Designing a minibinder for a putative bacterial phospholipase

The target is a putative phospholipase from bacteria: MTSSAEDPSTTPWGTSDSPLDCPDVAIVFEGGGMRNSYTVGAVQALIDHKVNPGWVGGISAGTTHVVNFLIKNRTRAKASFVDFVEDPRFGGWKTFAKGKGYFNTEFIYTESVMPGEIAEMDFDAFMKSSPEFAIGALRADTGDMTWWRRDDVQTLEQLSAYTRASSTIPFFMPVTHVDGHDYYDGAMGPTGGFAYDAAIEDGYSKFLFILTRPKSFRREPMSQARLIRSYFRKQPAVAEAILQRAEHYNRSKEKIAQWEKEGRAMVFYPDQMPVHNKERNVEKLQKSYEMGVDQVVREWPRWEEFLRG

The starting minibinder is: DDDDEAREEFLAKLEELVENDDDEEAIEKMADIVLDFIEDDDDDADREFYPRIQQIFLIRLFELQDDNDDDDDDD

The predicted pose of the binder on its target:
């Protein structure tokens, strides 16, 4: 079932006649693959209420939310995590877990976003947008994060390459080479998948977090250190980043909870997560989206109060 | 080339076995056994074969851990 998402005057959270300017706020989008079907409504509400933050950032699938928010495309925000999964050219999702040498990342991140294609991205709108932003990926040689910011992006091809680099899941996808370096998904970095480090570096101390797991969720360490180190023998920094991810993620969850207590953060925690990160069933993704919309409706007054200061 | 065909057949069978196995502990034990074999084999000709075996196990283990969803608690 489609909601009234295309007509702002009939959206469940309403619209605004005037911008909601919050230049001291950084919006942080967590990744999580198709779990972001649950957080689409958050992006749509931010667009529909004309929220103008100082900064937006993301890692992995969170970079898709960054882009769709900056170009103000509420339809693409939903299609990216619900509707496009039915297109056979996104078939990489079907072969994602099989290791068949072909997850169609070139189509998903590069070809489909071009003018006239199914996931066309309005690059002119992106370049005219005003918030600062950051997109992060893990350097394969050092294990350090690279954060690409507005000054790094002059072409659609660069933006596409950076979002692809940020979304290159170890084991499942071939490494992404961009700007002379090899990259894997930024979720392996020191925060375990949250872009708040870049926001802090850029001077932000007030956050709206859009997360893809319930508040209580914690990650368990990978049990196969020997296998991971063997597989990444030539890129040991990547192996160590993977092995440290659970600790980094759980530490970030504690930091975020503390900032929430201090009034420095407003946090969207899904009430539950009805889909896995590799979900391919459109009906489940649509239901996830609708559940997220219902939660945003319930929480929007708190968000508005926080954003207004 | 007879070895290459046998290796591809082995990889296909291994992938089928592992992708349908939900028993993480059993998969970990299988991976350890294979690692012991790989570490004892010093043949450079296996540079592409062994990583593919490792990848099959890593993909499945990563899926099982990411699919673990204990998100019922509110805190």
């Amino acid at each position: 079932m489609t909601s009234s998402a295309e007509d702002p005057s009939t959206t469940p959270w309403g619209t605004s006649d005037s911008p909601l300017d919050c230049p001291d706020v950084a919006i942080v989008f967590e990744g999580g693959g198709m779990r972001n079907s649950y957080t689409v409504g958050a992006v749509q509400a931010l667009i529909d209420h004309k929220v103008n933050p100082g900064w937006v950032g993301g890692i992995s699938a969170g970079t898709t939310h960054v882009v769709n928010f900056l170009i103000k495309n509420r339809t693409r925000a939903k299609a990216s995590f619900v509707d496009f999964v039915e297109d056979p050219r996104f078939g990489g999702w079907k072969t994602f877990a099989k290791g068949k040498g072909y997850f169609n990342t070139e189509f998903i991140y590069t070809e489909s976003v071009m003018p006239g294609e199914i996931a066309e991205m309005d690059f002119d709108a992106f370049m005219k947008s005003s918030p600062e932003f950051a997109i992060g990926a893990l350097r394969a040689d050092t294990g350090d994060m690279t954060w690409w910011r507005r000054d790094d992006v002059q072409t659609l091809e660069q933006l596409s390459a950076y979002t692809r680099a940020s979304s290159t899941i170890p084991f499942f996808m071939p490494v992404t080479h961009v700007d002379g370096h090899d990259y894997y998904d930024g979720a392996m970095g020191p925060t375990g998948g949250f872009a708040y480090d870049a926001a802090i570096e850029d001077g932000y101390s007030k956050f709206l977090f859009i997360l893809t797991r319930p508040k209580s969720f914690r990650r368990e360490p990978m049990s196969q250190a020997r296998l991971i180190r063997s597989y990444f023998r030539k890129q040991p920094a990547v192996a160590e980043a993977i092995l440290q991810r659970a600790e980094h993620y759980n530490r970030s969850k504690e930091k975020i909870a503390q900032w929430e207590k201090e009034g420095r953060a407003m946090v969207f925690y899904p009430d539950q997560m009805p889909v896995h990160n590799k979900e391919r069933n459109v009906e489940k993704l649509q239901k996830s989206y609708e559940m997220g919309v219902d939660q945003v409706v319930r929480e929007w007054p708190r968000w508005e109060e926080f954003l207004r200061g | 080339d007879d070895d290459d065909e046998a290796r591809e057949e082995f990889l296909a069978k291994l992938e089928e076995l592992v992708e349908n196995d939900d028993d993480e502990e059993a998969i970990e034990k299988m991976a350890d056994i294979v690692l012991d074999f790989i570490e004892d084999d010093d043949d450079d000709a296996d540079r592409e074969f062994y990583p593919r075996i490792q990848q099959i196990f890593l993909i499945r283990l990563f899926e099982l851990q990411d699919d673990n969803d204990d998100d019922d608690d509110d805190d």

Every structure here, and the effect of every sequence change, is computed rather than measured.

Problem. Where does the p.Asp36Glu/p.Glu39Tyr mutant land relative to the starting design, our first incumbent?

Solution. Below it in predicted binding, so it is dropped. Both positions lie on the binder's second helix and form salt bridges with target Arg226. Glu36 keeps its bridge, but neutral Tyr39 only grazes the arginine. The lost charge pair is a possible cause, although the changes are not tested separately.

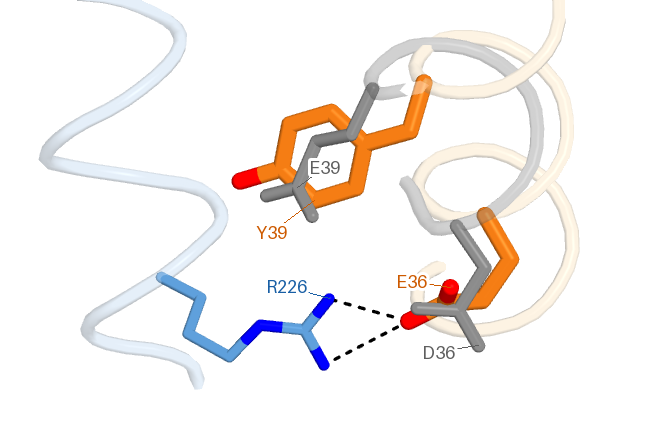
The p.Asp36Glu/p.Glu39Tyr changes beside target Arg226, with old side chains gray, new ones orange and target residues blue. Only one of the repeated predictions is pictured each time, with dashes for its possible hydrogen bonds; only those that persist from model to model count as bonds in the text.

Problem. Does p.Asp66Glu/p.Asp71Pro weaken binding?

Solution. No, predicted binding looks unaffected, and the incumbent stays. On the binder's third helix, Glu66 still pairs with target Arg213 and Arg219, while giving up Arg35 and Asn277. Either acid seems to suit this basic patch. Binder position 71 makes no lasting contact before or after.

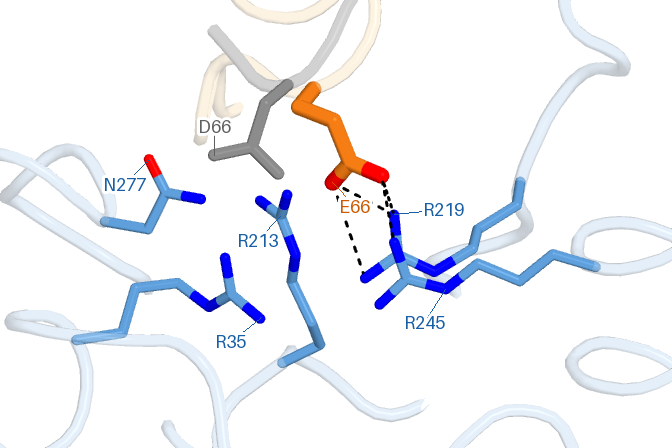
The p.Asp66Glu change with target Arg35, Arg213, Arg219, Arg245 and Asn277.

Problem. Might p.Glu15His/p.Glu39Leu/p.Ile59Val/p.Asp66Glu be expected to bind more poorly?

Solution. No; similar binding is expected, and nothing is carried forward. His15, on the binder's first helix, reaches target Trp93 and Tyr102. Val59 stays against target Phe171 and Phe172, and Glu66 adds a bridge to target Arg245. Leu39 forfeits the bridge to target Arg226, so either that bridge is dispensable or the gains offset it.

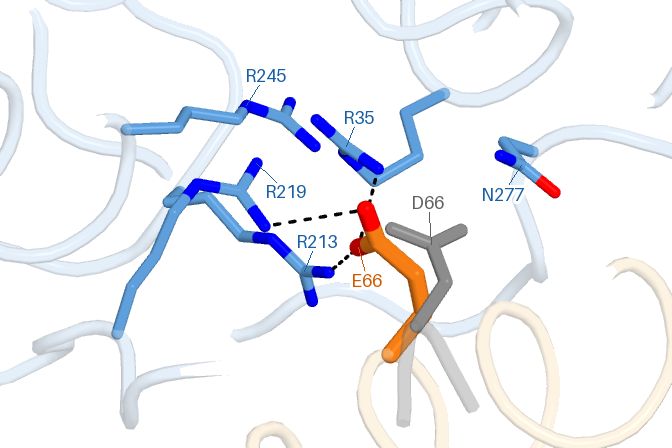
The p.Asp66Glu change among target Arg35, Arg213, Arg219 and Arg245.

Problem. How does p.Glu19Gln/p.Asp36Leu/p.Pro51Asp/p.Phe62Leu compare with the incumbent?

Solution. It falls below it in the prediction and is discarded. Leu36 loses the bridge to target Arg226. On the third helix, the smaller Leu62 retains target Phe171 and Met222 but loses Phe172. Asp51 gains a bridge to target Arg233, while nearby binder Gln54 loses its contacts; position 19 stays unengaged. Lost charge pairing and reduced aromatic packing are both plausible costs.

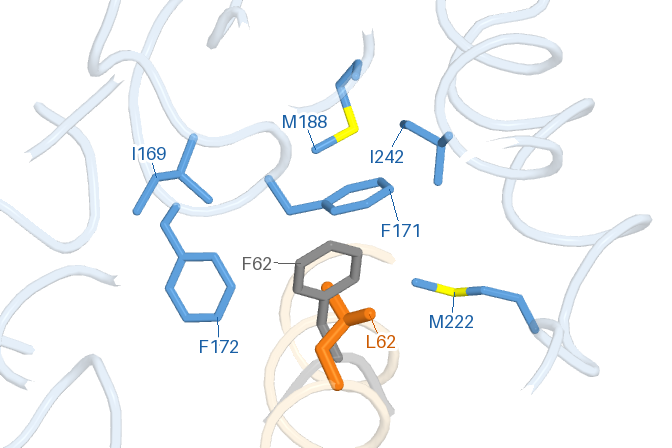
The p.Phe62Leu change near target Phe171, Phe172 and Met222.

Problem. Does p.Asp32Phe/p.Leu61Met weaken binding?

Solution. Yes, the predicted loss is large, and the incumbent stays. Previously, binder Asp32 pairs with target Arg226, and binder Leu61 rests against target Gln224. The mutant cannot be placed reliably, so its contacts are unknown. Replacing an acid with a bulky ring beside arginine looks the harsher change, but that is an inference.

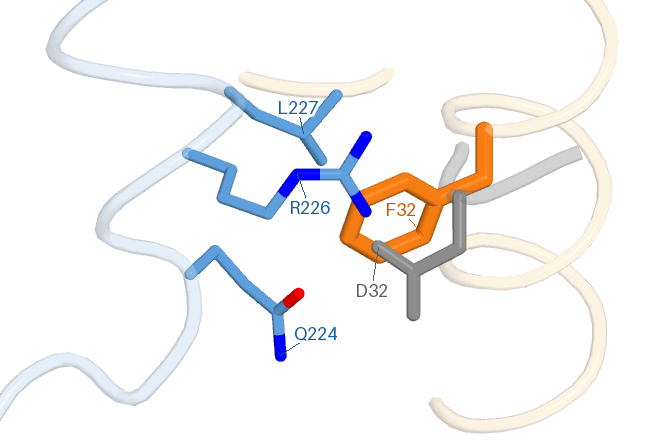
The p.Asp32Phe change with target Gln224, Arg226 and Leu227.

Problem. Should we expect poorer binding from p.Glu28Leu/p.Leu35Asn?

Solution. No; binding is predicted to be similar, and neither change is kept. On the second helix, Leu28 cannot hydrogen-bond to target Ser223, but binder Glu24 takes over that role. Asn35 still touches target Leu227, though no longer Arg226, and binder Ala31 now meets Leu227 too. Neighbors apparently compensate here.

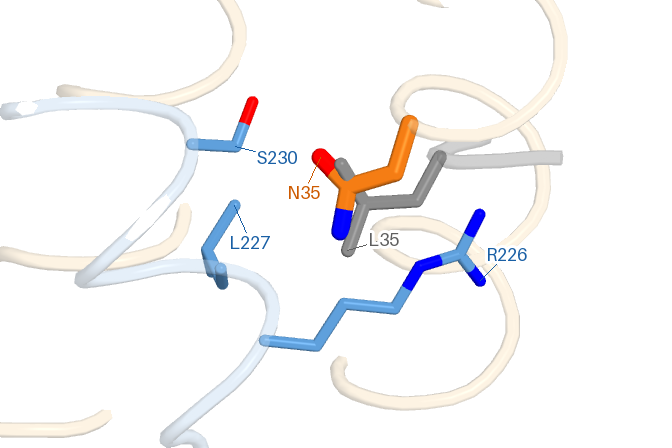
The p.Leu35Asn change beside target Arg226, Leu227 and Ser230.

Problem. Where does p.Pro51Gln/p.Gln54Lys land relative to the incumbent?

Solution. Above it in predicted binding, and it becomes the incumbent. On the third helix, Pro51 only brushes target Tyr231, whereas Gln51 lies against it and hydrogen-bonds to its backbone. Removing proline may also steady the helix. Lys54 preserves the contacts with target Leu227 and Tyr231 and the hydrogen bond to Ser230, and its long chain now also rests on that serine. The gain comes despite binder Glu39 losing its salt bridge.

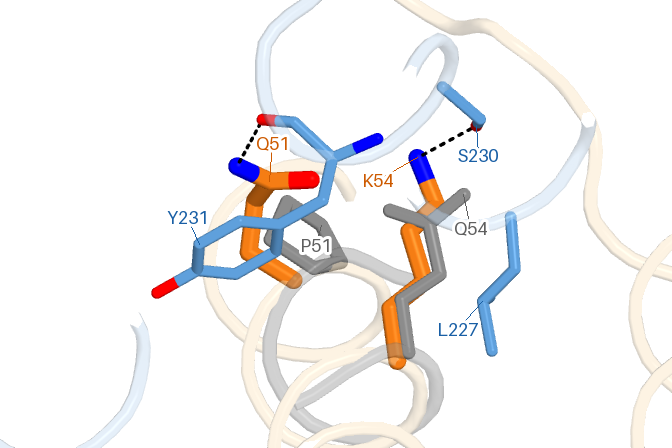
The p.Pro51Gln/p.Gln54Lys changes with target Leu227, Ser230 and Tyr231.

Problem. Is binding weakened by p.Glu24Tyr/p.Asp41Asn/p.Asp66Glu/p.Asp69Glu?

Solution. No, modelled binding strengthens, and all four changes are carried forward. Tyr24 hydrogen-bonds to target Ser223 and Gln224, where the glutamate made little contact. Asp66 in the outgoing incumbent bridges only target Arg219; Glu66 adds Arg213. Position 69, previously unengaged, now reaches target Phe217, Arg219 and the backbone of Glu220, plausibly because glutamate is longer. Asn41, in a binder loop, stays free. Since Glu66 has appeared in mutants that gained nothing, it may not be the main contributor.

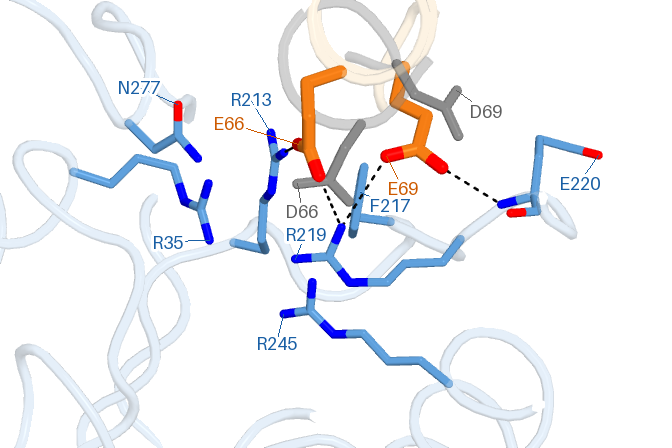
The p.Asp66Glu/p.Asp69Glu changes near target Arg213, Phe217, Arg219 and Glu220.

Problem. Might p.Glu28Asn/p.Leu35Phe/p.Lys54Leu/p.Leu58Lys bind more poorly?

Solution. Yes, far poorer binding is expected, and the mutant is dropped. No trustworthy arrangement of the complex emerges, so we reason from the incumbent. There, binder Leu58 nestles among target Phe171, Leu227, Ile228 and Tyr231, and burying a lysine's charge in that hydrophobic patch would probably be costly. Leu54 also cannot supply the side-chain hydrogen bond to target Ser230, and the second-helix changes may add to the damage.

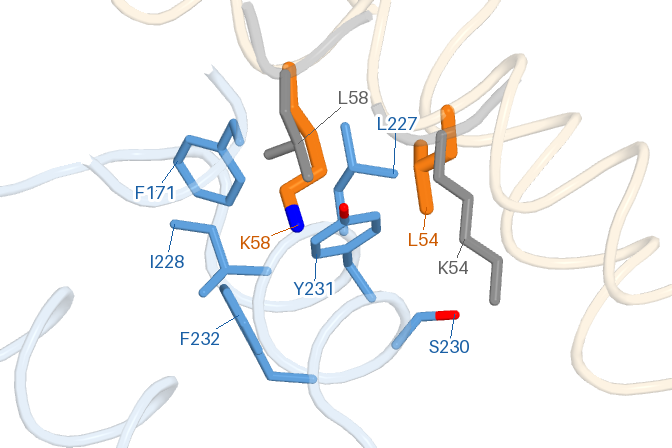
The p.Lys54Leu/p.Leu58Lys changes, overlaid on the incumbent's pose, with target Phe171, Leu227, Ile228, Ser230 and Tyr231.

Problem. Where does p.Tyr24Val/p.Asp70Glu stand against the incumbent?

Solution. On par in predicted binding, so the incumbent remains. Glu70, like the aspartate, engages target Arg213 and His276. Val24 loses the hydrogen bonds to target Ser223 and Gln224 without evident cost, which suggests that the tyrosine is not essential.

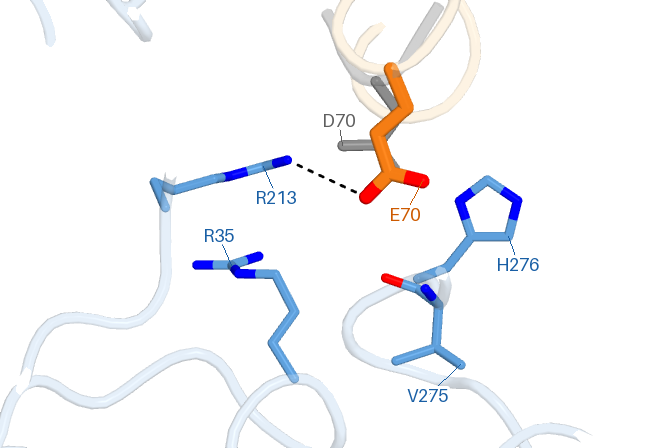
The p.Asp70Glu change beside target Arg213 and His276.

Problem. Does p.Glu15Arg/p.Glu19Asp/p.Glu39Asp/p.Ile59Phe weaken binding?

Solution. No, computed binding looks unchanged, and the changes are left behind. Arg15 and Asp19 reach target Trp93, and Asp39 maintains a bridge to target Arg226. The larger Phe59 adds target Trp93, Tyr102 and Lys278 to its neighbors. Meanwhile, binder Asp32 loses its salt bridge. Touching more of the target need not improve a design.

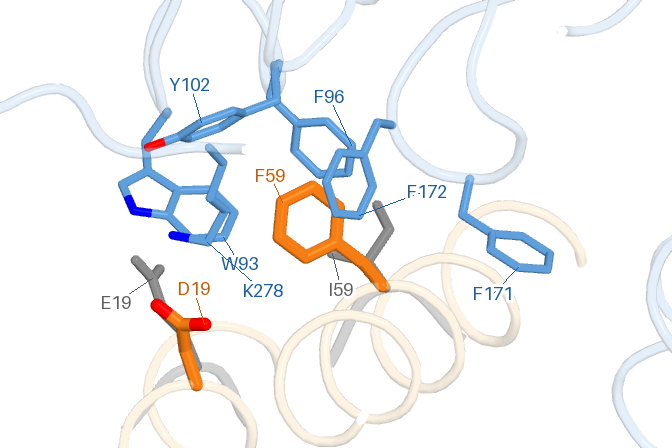
The p.Glu19Asp/p.Ile59Phe changes with target Trp93, Phe96, Tyr102, Phe171, Phe172 and Lys278.

Problem. Would we expect p.Glu63Lys/p.Gln65Leu to bind more poorly?

Solution. Yes, much poorer binding is predicted, and the incumbent stays. On the third helix, Glu63 lies against target Phe172 and Lys278; Lys63 keeps only Phe172, perhaps because like charges repel. Leu65 still touches target Met222 but loses the hydrogen bond to the Glu220 backbone. Either loss could matter.

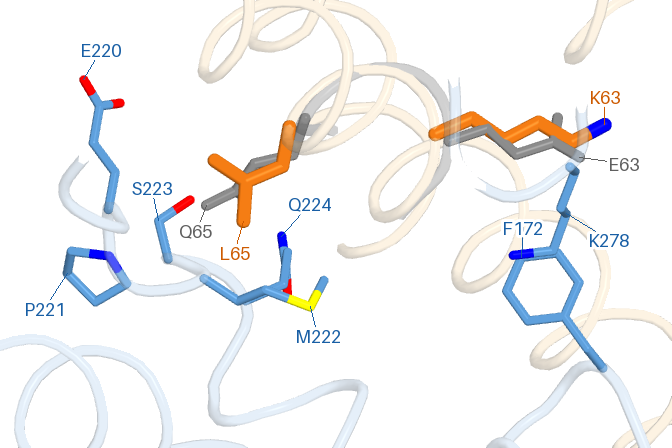
The p.Glu63Lys/p.Gln65Leu changes near target Phe172, Glu220, Met222 and Lys278.

Problem. How does p.Glu15Ile/p.Gln55Glu fare against the incumbent?

Solution. It is predicted to draw level and is not adopted. Ile15 adds target Trp93 to its contact with Phe96. Glu55 trades a hydrogen bond to the backbone of target Phe171 for one to Tyr231, so this third-helix position seems able to switch polar partners.

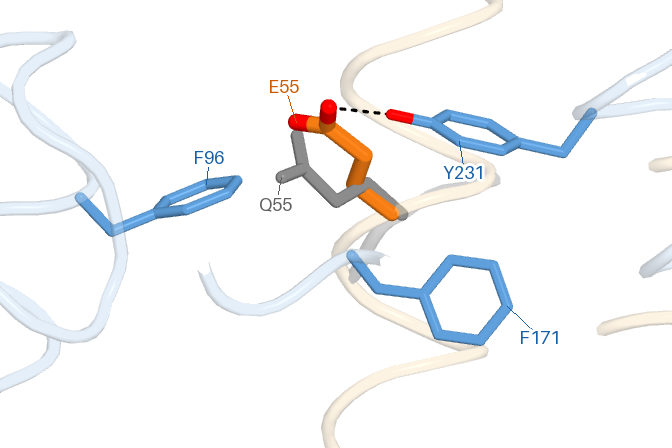
The p.Gln55Glu change with target Phe96, Phe171 and Tyr231.

Problem. Does p.Glu39Leu/p.Ile59Val/p.Glu63Asp/p.Gln65His weaken binding?

Solution. No, it strengthens predicted binding and becomes the incumbent. Asp63 turns a simple contact with target Lys278 into a salt bridge. His65 preserves the hydrogen bond to the backbone of target Glu220 and now lies against that residue as well as Met222. Val59 retains target Phe96, Phe171 and Phe172, while Leu39 gives up its bridge to target Arg226. Leu39 and Val59 appeared earlier in a mutant that gained nothing, pointing tentatively to positions 63 and 65, though no change is isolated.

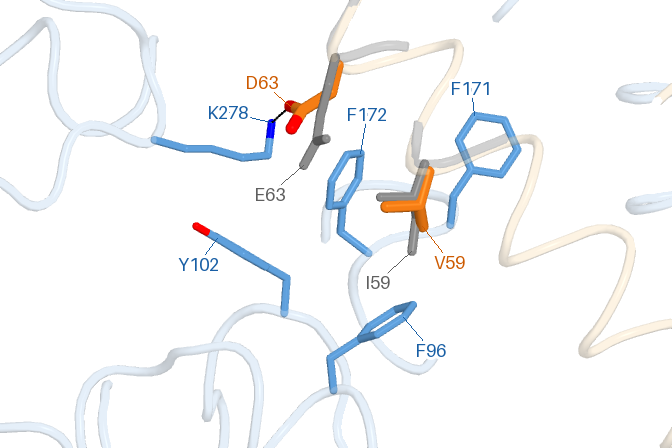
The p.Ile59Val/p.Glu63Asp changes with target Phe96, Phe171, Phe172 and Lys278.

This last mutant is the best overall, predicted to bind far better than the start, with a confidently modelled interface. It carries p.Glu24Tyr/p.Glu39Leu/p.Asp41Asn/p.Pro51Gln/p.Gln54Lys/p.Ile59Val/p.Glu63Asp/p.Gln65His/p.Asp66Glu/p.Asp69Glu.

Its sequence is: DDDDEAREEFLAKLEELVENDDDYEAIEKMADIVLDFILDNDDDADREFYQRIKQIFLVRLFDLHEDNEDDDDDD

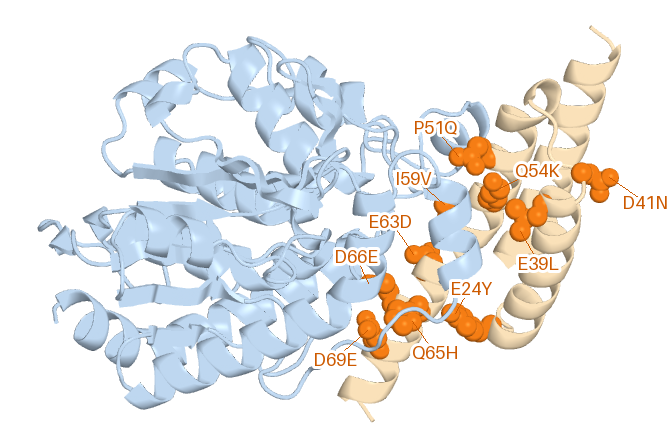
The final complex, with the target pale blue, the binder pale orange and side chains that differ from the start as orange spheres.

What, then, does this target want? The predictions favor a hydrophobic face on the binder's third helix: Leu58 against target Phe171, Leu227, Ile228 and Tyr231, Phe62 against target Phe171, Phe172 and Met222, and a nonpolar residue at 59, where size is flexible. Around that face they favor hydrogen-bonding side chains, with Gln51 and Lys54 toward target Tyr231 and Ser230, and histidine or glutamine at 65 toward the backbone of target Glu220.

They also favor acids facing the target's positive charges: binder positions 32 and 36 for Arg226, 63 for Lys278, and 66, 69 and 70 for the patch around Arg213 and Arg219. Binder positions 15, 24 and 39 allow more variety. Although every change was judged alongside others, the predictions argue against putting a charge at 58, shrinking Phe62, reversing the charge at 63, or placing hydrophobic residues at 32, 36 and 65.